# Reading a minibinder's interface with fasciclin

The binder covers a largely helical patch on a bacterial fasciclin, where small and nonpolar side chains lie among acidic residues and a lysine. It is a 94-residue minibinder that meets this surface mainly through its helices 3 and 4.

Target sequence: MFNKTLVAATAVATMSAAAAFAENPMVGGAPMYADKNIVENAVNSADHETLVAAVKAAGLVDTLSSEGPFTVFAPTDAAFDKLPAETLEALMQPAYKDKLTEILTCHVVSADAMSTAIKGMVDDDGGMHIVPTVGGCELEARYQGDNIMLTDQRGQTINVTIADVDQSNGVIHVVDTVILPGEG

Starting binder sequence: LEEIIEEFEEELEEKLEEFNGDAEELKEELMEEFEEKLEELERRGVKKVRRIRIIMDVFFNGYPDSGDPEDFKRELAQIERILIRMLRKAVREQ

Structure prediction before any mutation:
């Protein structure tokens, strides 16, 4: 039973999982490749230029290129545009490297957490699951249908807009908002 | 405005292809060329030039971190490609 189809083959955009080998969705107008790591793929995304710069400024390139596994909630350039330009400028300066690192590691989970695993944990916890991050932030994960939503410690709702982008060292979920730690 | 970016990209690609000297000199030349282009785009009313400048400074100051001259040149070519993509996007969003 294959799904492929029971249904029309190449003319059918509805691919069955077993037959399609380039399984990642397009991100930033380009494919991401499962045999490349998170940093290698992010550099080629036209939607993640700010994230790549932030990762470099925080000194996290080697960390996110390492074996993992990592799950990265990857904010787009549009997500970063929600920050005041003065705030982004300050965070990119060496004096704020520790704060930038804290913010970025709130986007990183030391696990391979595909959307199905996240939804399972949400179900197991009765409709909301607390996701601990490398940076110490706790994210409230929920879902509605296929859409996963996170709430950060400032009460922001972060939507996963593209889920399950497979990487050689983990998975990327594209998000529409920069996750922020609590006001501390 | 896109034509300005296309001409600029061609000029930079020629500089990268013809480069046969000190990689630090190439880095300084690229930084100057991009800054002049950013100033021109800013005068023409292109938004987000400030954000692009912030990102450019991070890329050039954090790249290249390799001591190998050939790796250094390769990293500069990657930075150039990324920055050109950013300029095109900024122009198209006008």
């Amino acid at each position: 039973m294959f799904n492929k189809t029971l249904v029309a083959a190449t003319a059918v955009a509805t691919m069955s999982a077993a037959a399609a080998f380039a399984e990642n969705p397009m991100v930033g107008g380009a494919p991401m490749y499962a045999d490349k790591n998170i940093v290698e793929n992010a550099v080629n995304s036209a939607d993640h230029e700010t994230l790549v710069a932030a990762v470099k400024a925080a000194g996290l390139v080697d960390t996110l290129s390492s074996e993992g596994p990592f799950t990265v909630f990857a904010p787009t350039d549009a997500a970063f545009d929600k920050l005041p330009a003065e705030t982004l400028e300050a965070l990119m300066q060496p004096a704020y490297k520790d704060k930038l690192t804290e913010i970025l590691t709130c986007h990183v989970v030391s696990a391979d957490a595909m959307s199905t695993a996240i939804k399972g944990m949400v179900d197991d916890d009765g409709g909301m699951h607390i996701v601990p991050t490398v940076g110490g932030c706790e994210l409230e994960a929920r879902y509605q249908g296929d859409n996963i939503m996170l709430t950060d410690q400032r009460g922001q709702t972060i939507n996963v807009t593209i889920a399950d982008v497979d990487q050689s060292n983990g998975v990327i979920h594209v998000v529409d908002t920069v996750i922020l730690p609590g006001e501390g | 405005l896109e034509e300005i970016i296309e001409e600029f990209e061609e000029e930079l690609e020629e500089k990268l292809e013809e480069f046969n000297g000190d990689a630090e000199e190439l880095k300084e030349e690229l930084m100057e060329e991009f800054e002049e282009k950013l100033e021109e785009l800013e005068r023409r009313g292109v938004k987000k030039v400030r954000r692009i400048r912030i990102i450019m400074d991070v890329f050039f100051n954090g790249y290249p971190d390799s001591g190998d001259p050939e790796d250094f040149k390769r990293e500069l070519a990657q930075i150039e490609r990324i920055l050109i993509r950013m300029l095109r996007k900024a122009v198209r969003e006008q």

Every structure and outcome here is a computed prediction, with no affinity measurement behind it. Each mutant is built from and compared with the reference, the best design so far. All mutations are in the binder.

## Helix 4 and the binder's tail

Is M86F+K89L harmful or helpful? Very harmful, the prediction says. In helix 4 of the reference, M86 rests against target E49, while K89 forms salt bridges with target E49 and D77 and hydrogen-bonds to the backbone of target A46. The mutant has no reliable modelled pose. Leucine cannot make those polar bonds, a plausible cause, but the rigid phenylalanine may contribute too.

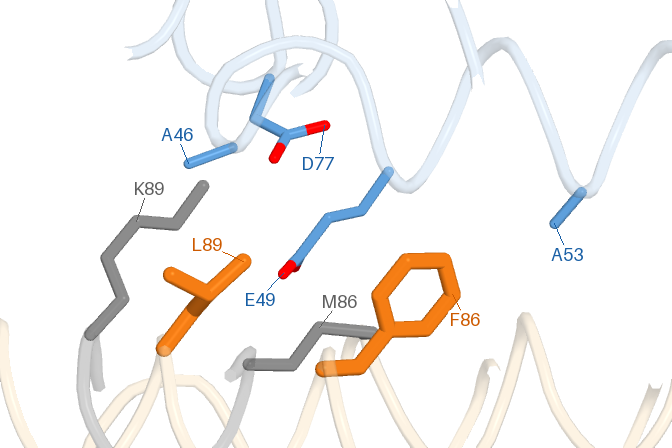
K89L and M86F near target A46, E49, A53 and D77, with old side chains in gray, new ones in orange and target residues in blue. Here and below, any dashes link polar atoms that lie close in one sampled model; only those that persist from model to model count as bonds in the text.

Would R81V+R85K be a gain or a loss for binding? A predicted loss. Binder R81 has no steady target contact, but binder R85, also in helix 4, hydrogen-bonds to the backbone of target V43, N44 and S45, lies against A46 and pairs with E49. The mutant cannot be placed with confidence. Lysine keeps the charge but lacks arginine's broad hydrogen-bonding head, which probably matters, though the two mutations are not separated.

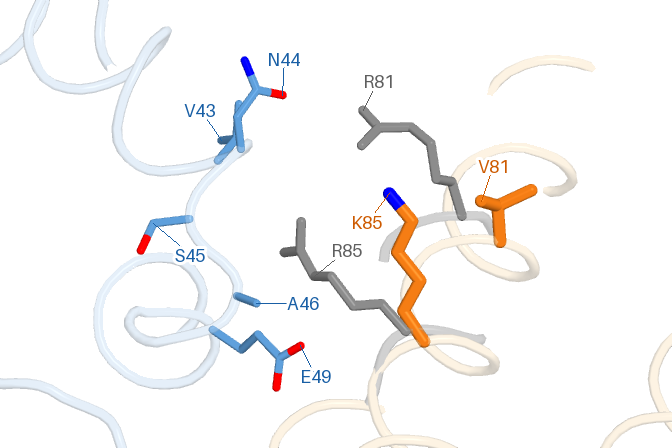
R85K and R81V, with target V43, N44, S45, A46 and E49.

How does Q94N rate: helpful, hurtful or neutral? About neutral, as computed. This is the binder's last residue, and neither glutamine nor the shorter asparagine keeps a contact with the target. The reference stays as it is.

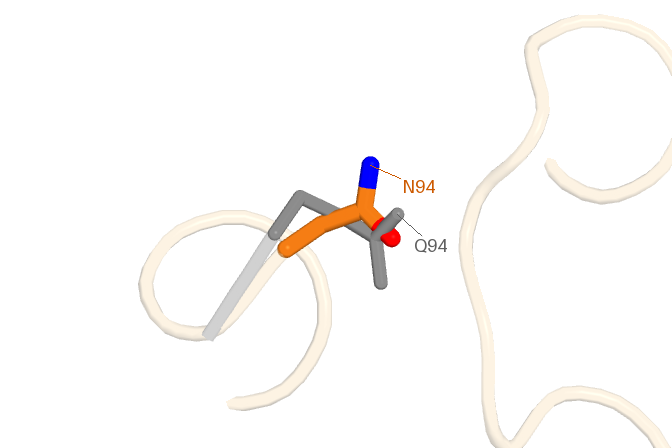
Q94N, with no target residue near enough to draw.

## The approach to helix 3

What is the expected affinity change for R51Y? A large decrease. Binder R51, in helix 3, forms a salt bridge with target D81, leans on D81 and A85, and hydrogen-bonds to the backbone of target F80 and L83. With tyrosine there, no convincing pose emerges. An uncharged, stiff ring seems a poor partner for an aspartate and nearby backbone oxygens.

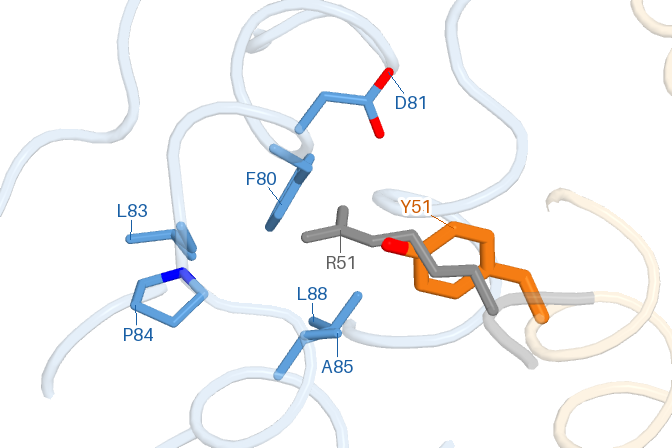
R51Y, laid onto the earlier design's pose, with target F80, D81, L83 and A85.

How would binding shift if the binder took on K48Y+M86Q? It would likely weaken sharply. Binder K48, in the loop before helix 3, pairs with target D81, and tyrosine cannot supply that charge. Glutamine meanwhile puts a polar tip where binder M86 touches target E49. The pose becomes uncertain, and either mutation could be responsible.

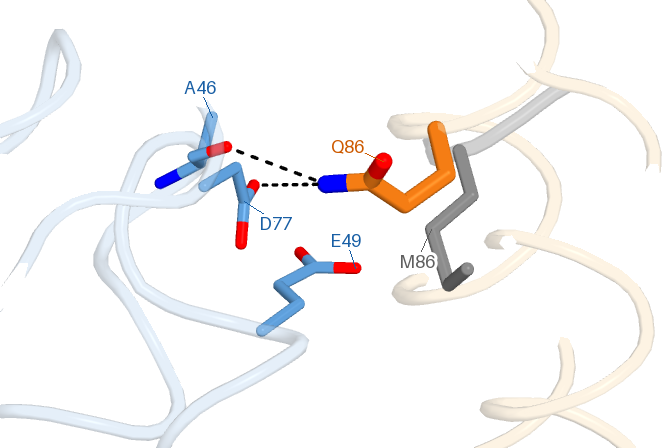
M86Q, with target A46, E49 and D77.

In which direction does R50E move affinity? Downward, by prediction. Binder R50, in helix 3, forms salt bridges with target E86 and E89. Glutamate gives these up and brings its own negative charge close to target E89. Attraction turning into repulsion is the likely explanation.

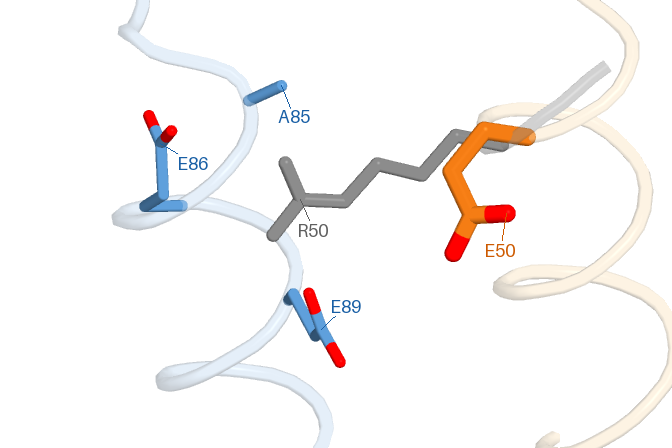
R50E, with target A85, E86 and E89.

## Around the target's T50 and K56

Is E13K+G62N harmful or helpful? Helpful, according to the prediction. Binder position 13, in helix 1, makes no steady target contact with either charge. In the loop after helix 3, G62 has none either, but N62 settles against target K56, while binder Y63 loses its contact with that lysine. The new contact may help, as may a more positive binder facing an acidic surface, so neither mutation earns sole credit. Both enter the reference.

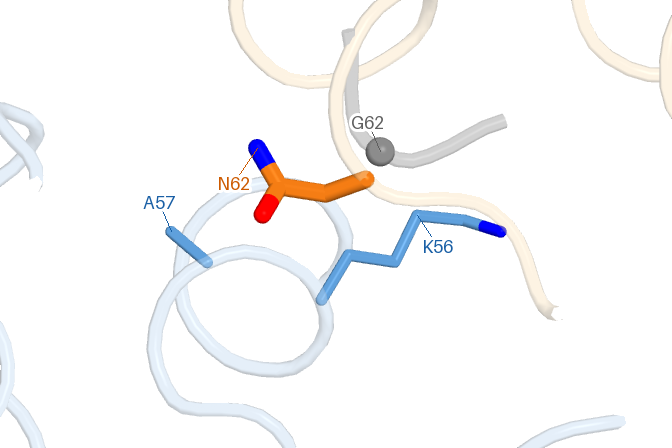
G62N, with target K56 and A57.

Would K89R be a gain or a loss for binding? A loss, as modelled. Like the lysine, arginine bonds to the backbone of target A46 and pairs with target E49 and D77. Elsewhere, binder R51 slips away from target A85. The contacts do not clearly explain the result, but keeping the charge appears not to be enough here.

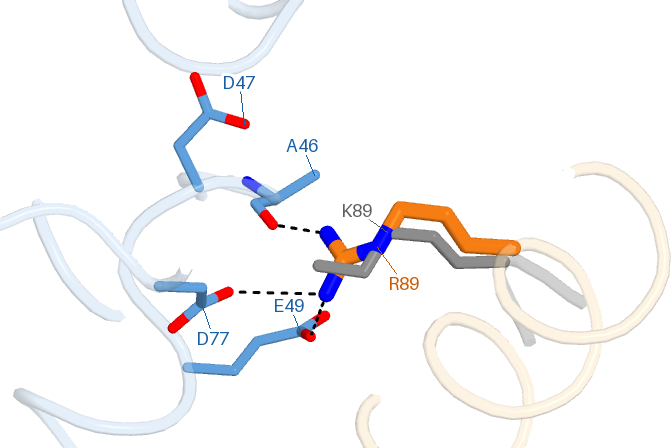
K89R, with target A46, D47, E49 and D77.

How does I55V rate: helpful, hurtful or neutral? It is predicted to hurt. Binder I55, in helix 3, sits against target T50 and A53, and valine still reaches both with one carbon fewer. Around it, binder R51 trades its contacts with target L83 and A85 for T50, D77 and L88, and binder K89 loses its salt bridge to target E49. The smaller side chain may fill the space less well and let the interface shift.

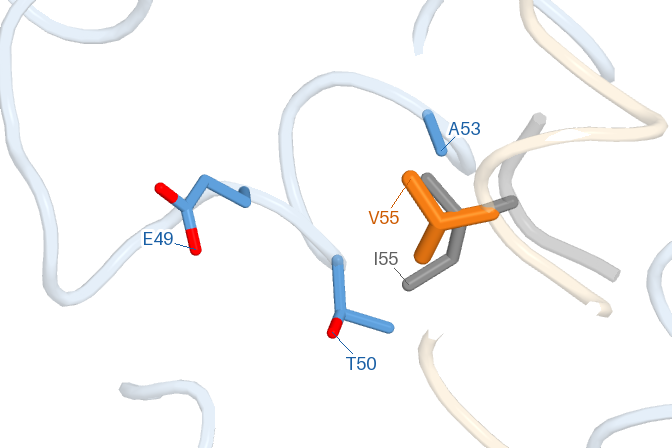
I55V, with target E49, T50 and A53.

What is the expected affinity change for R51K? An increase. Lysine keeps the salt bridge to target D81 and gains a hydrogen bond to target T50, while giving up arginine's packing against D81 and A85 and its bond to the L83 backbone. Taken with R51Y, this suggests that the position needs a positive charge and that a slimmer side chain delivers it better. K51 is carried forward.

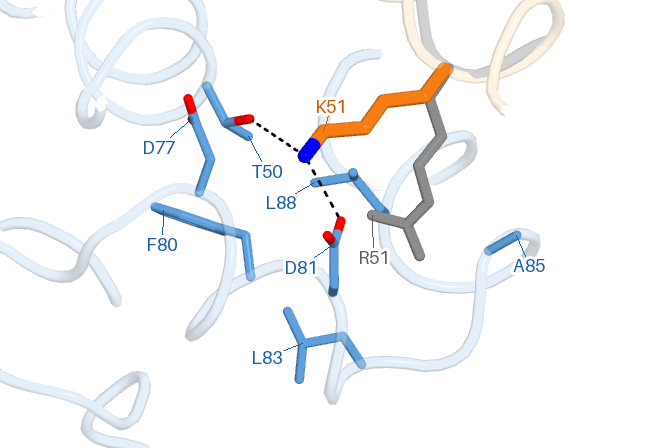
R51K, with target T50, D77, D81, L83 and A85.

## The flanks of the interface

How would binding shift if the binder took on I82F+K89Y? It would probably weaken a great deal. Binder I82, in helix 4, only grazes target V43 and E49, and phenylalanine adds bulk there. Tyrosine removes the charge with which binder K89 engages target E49 and D77. No dependable pose results. This resembles the mutant containing K89L, though in both cases a second mutation may share the blame.

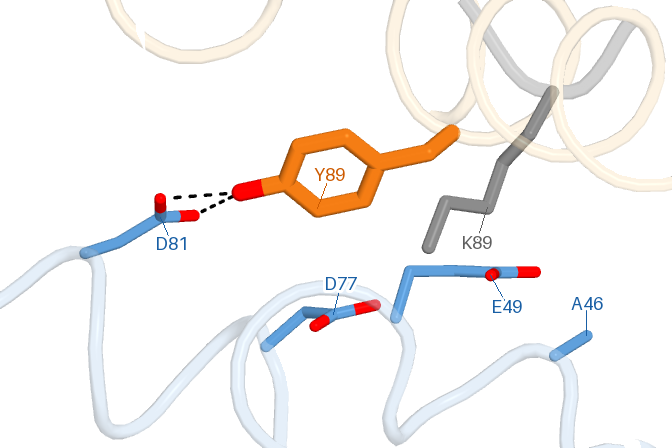
K89Y, with target A46, E49, D77 and D81.

In which direction does K48P+M86P move affinity? Steeply downward, in the computed outcome. Binder K48 can no longer pair with target D81, and the methionine that lies against target E49 is gone. Proline also lacks the backbone hydrogen that a helix relies on, so it may distort helix 4. The complex is not confidently modelled, which leaves the cause open.

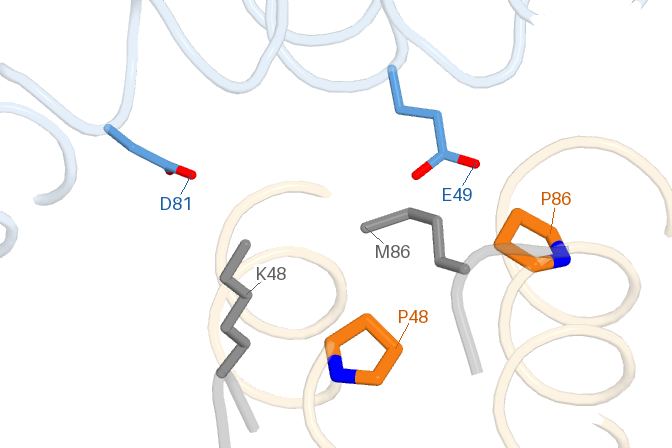
M86P and K48P, with target E49 and D81.

## Helix 3 and its surroundings

Is V58L harmful or helpful? Strongly harmful, by prediction. Binder V58, in helix 3, nestles among target A53, A57 and M92, and leucine touches the same residues. Yet binder I55 loses target A53, and binder N62 loses target K56. New contacts from binder Q78 to target K56 and from binder I82 to target E49 do not appear to compensate. Leucine is probably too large for this spot and pushes its neighbors off the surface.

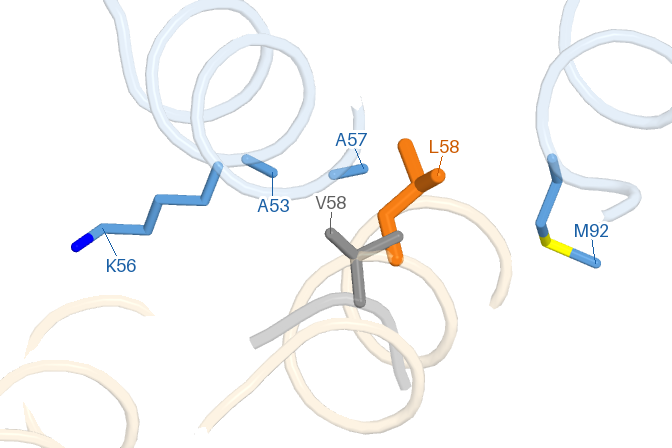
V58L, with target A53, K56, A57 and M92.

Would R50S+R85I be a gain or a loss for binding? A large predicted loss. Serine cannot replace the salt bridge from binder R50 to target E89. Isoleucine offers neither the charge that binder R85 presents to target E49 nor its hydrogen bonds to the backbone of target V43, N44 and S45. The mutant finds no trustworthy pose, and both removals may contribute.

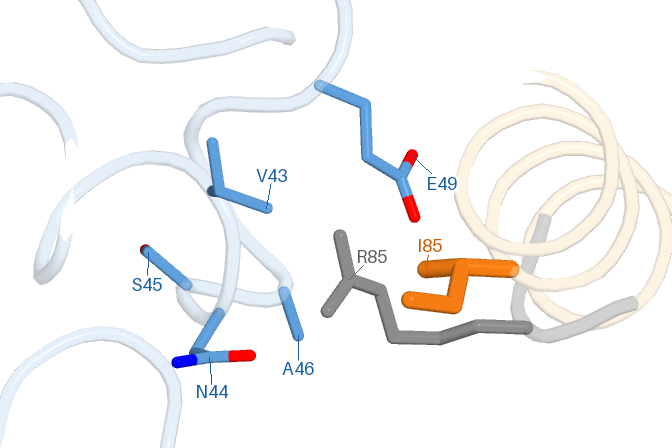
R85I, with target V43, N44, S45, A46 and E49.

How does F59L+L76M rate: helpful, hurtful or neutral? It is expected to help. Binder F59, in helix 3, covers target V52, A53 and K56, and leucine keeps only A53 and K56. Position 76, in helix 4, has no steady target contact before or after. Binder Q78 gains a hydrogen bond to target K56, but that also appears with V58L, so it is no guarantee of improvement. Leucine may fit more easily than the ring, or methionine may adjust the binder's own packing. Both join the reference.

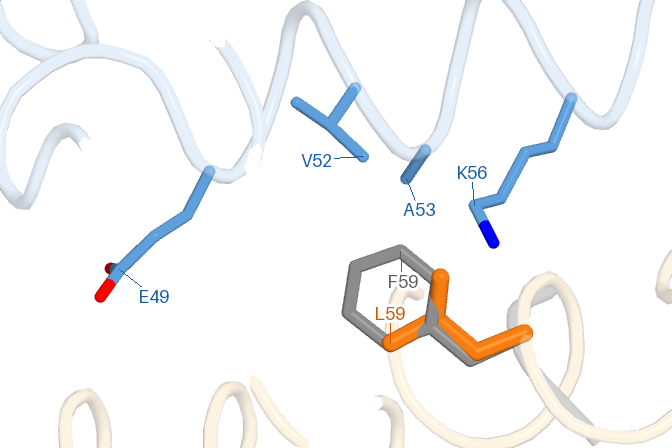
F59L, with target E49, V52, A53 and K56.

What is the expected affinity change for I54E+R85H? A large decrease. Binder I54, in helix 3, lies against target E89 and M92, so glutamate would put a negative charge beside an acid and a nonpolar side chain. Histidine is shorter than binder R85 and mostly uncharged, making it ill suited to reach the backbone of target V43 and S45 or to pair with E49. The pose is unresolved, and either mutation could account for that.

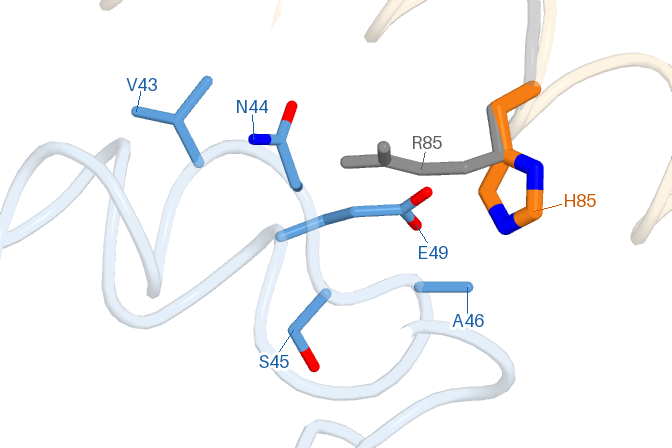
R85H, laid onto the earlier design's pose, with target V43, N44, S45, A46 and E49.

How would binding shift if the binder took on S66T+Q94N? It would probably not shift. Binder position 66 lies in the loop between helices 3 and 4, and position 94 at the tail. Neither holds a target contact before or after these conservative mutations, and the reference is unchanged.

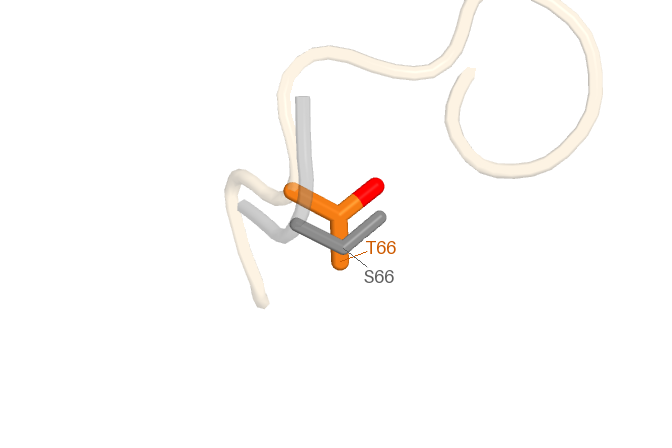
S66T, with no target residue close enough to show.

## What this target wants

The best design carries E13K+R51K+F59L+G62N+L76M. It is predicted to bind far better than the start, and its interface is confidently modelled.

Best binder sequence: LEEIIEEFEEELKEKLEEFNGDAEELKEELMEEFEEKLEELERRGVKKVRKIRIIMDVLFNNYPDSGDPEDFKREMAQIERILIRMLRKAVREQ

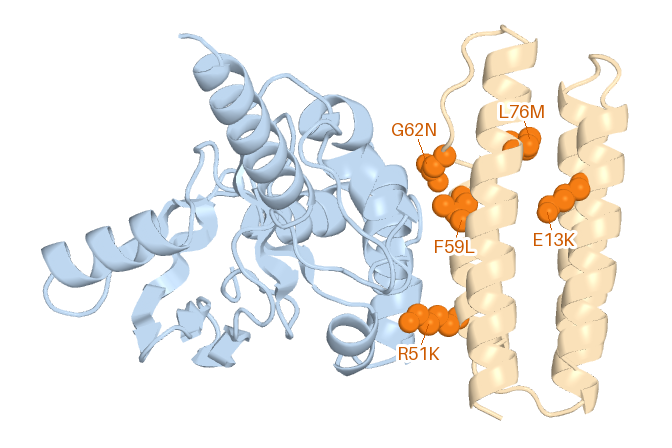
The whole final complex, with the target in pale blue, the binder in pale orange and side chains that differ from the start as orange spheres.

The predictions favor positive side chains facing the target's acids: binder K48 and K51 at target D81, binder R50 at target E89, binder R85 at target E49, and binder K89 at target E49 and D77. Lysine is preferred to arginine at binder positions 51 and 89. Arginine at binder position 85 also holds the target's backbone, and every mutant replacing it fares worse, although always with a second mutation present. The same caveat applies to binder K48 and to binder M86, which rests on target E49.

Between the charged flanks, the predictions favor closely fitted nonpolar side chains on helix 3: binder I54, I55, V58 and L59 over target T50, A53, K56, A57 and M92. Size matters in both directions, with isoleucine preferred to valine at binder position 55 and valine to leucine at 58. Binder N62 and Q78 add contacts around target K56, though the benefits of N62 and L59 are seen only in paired mutations.

The predictions argue against acidic side chains near target E89, aromatic or nonpolar replacements for the charged contacts, extra bulk at binder position 58 and, more tentatively, proline in helix 4. Conservative mutations at binder positions 66 and 94, away from the target, are expected to change little.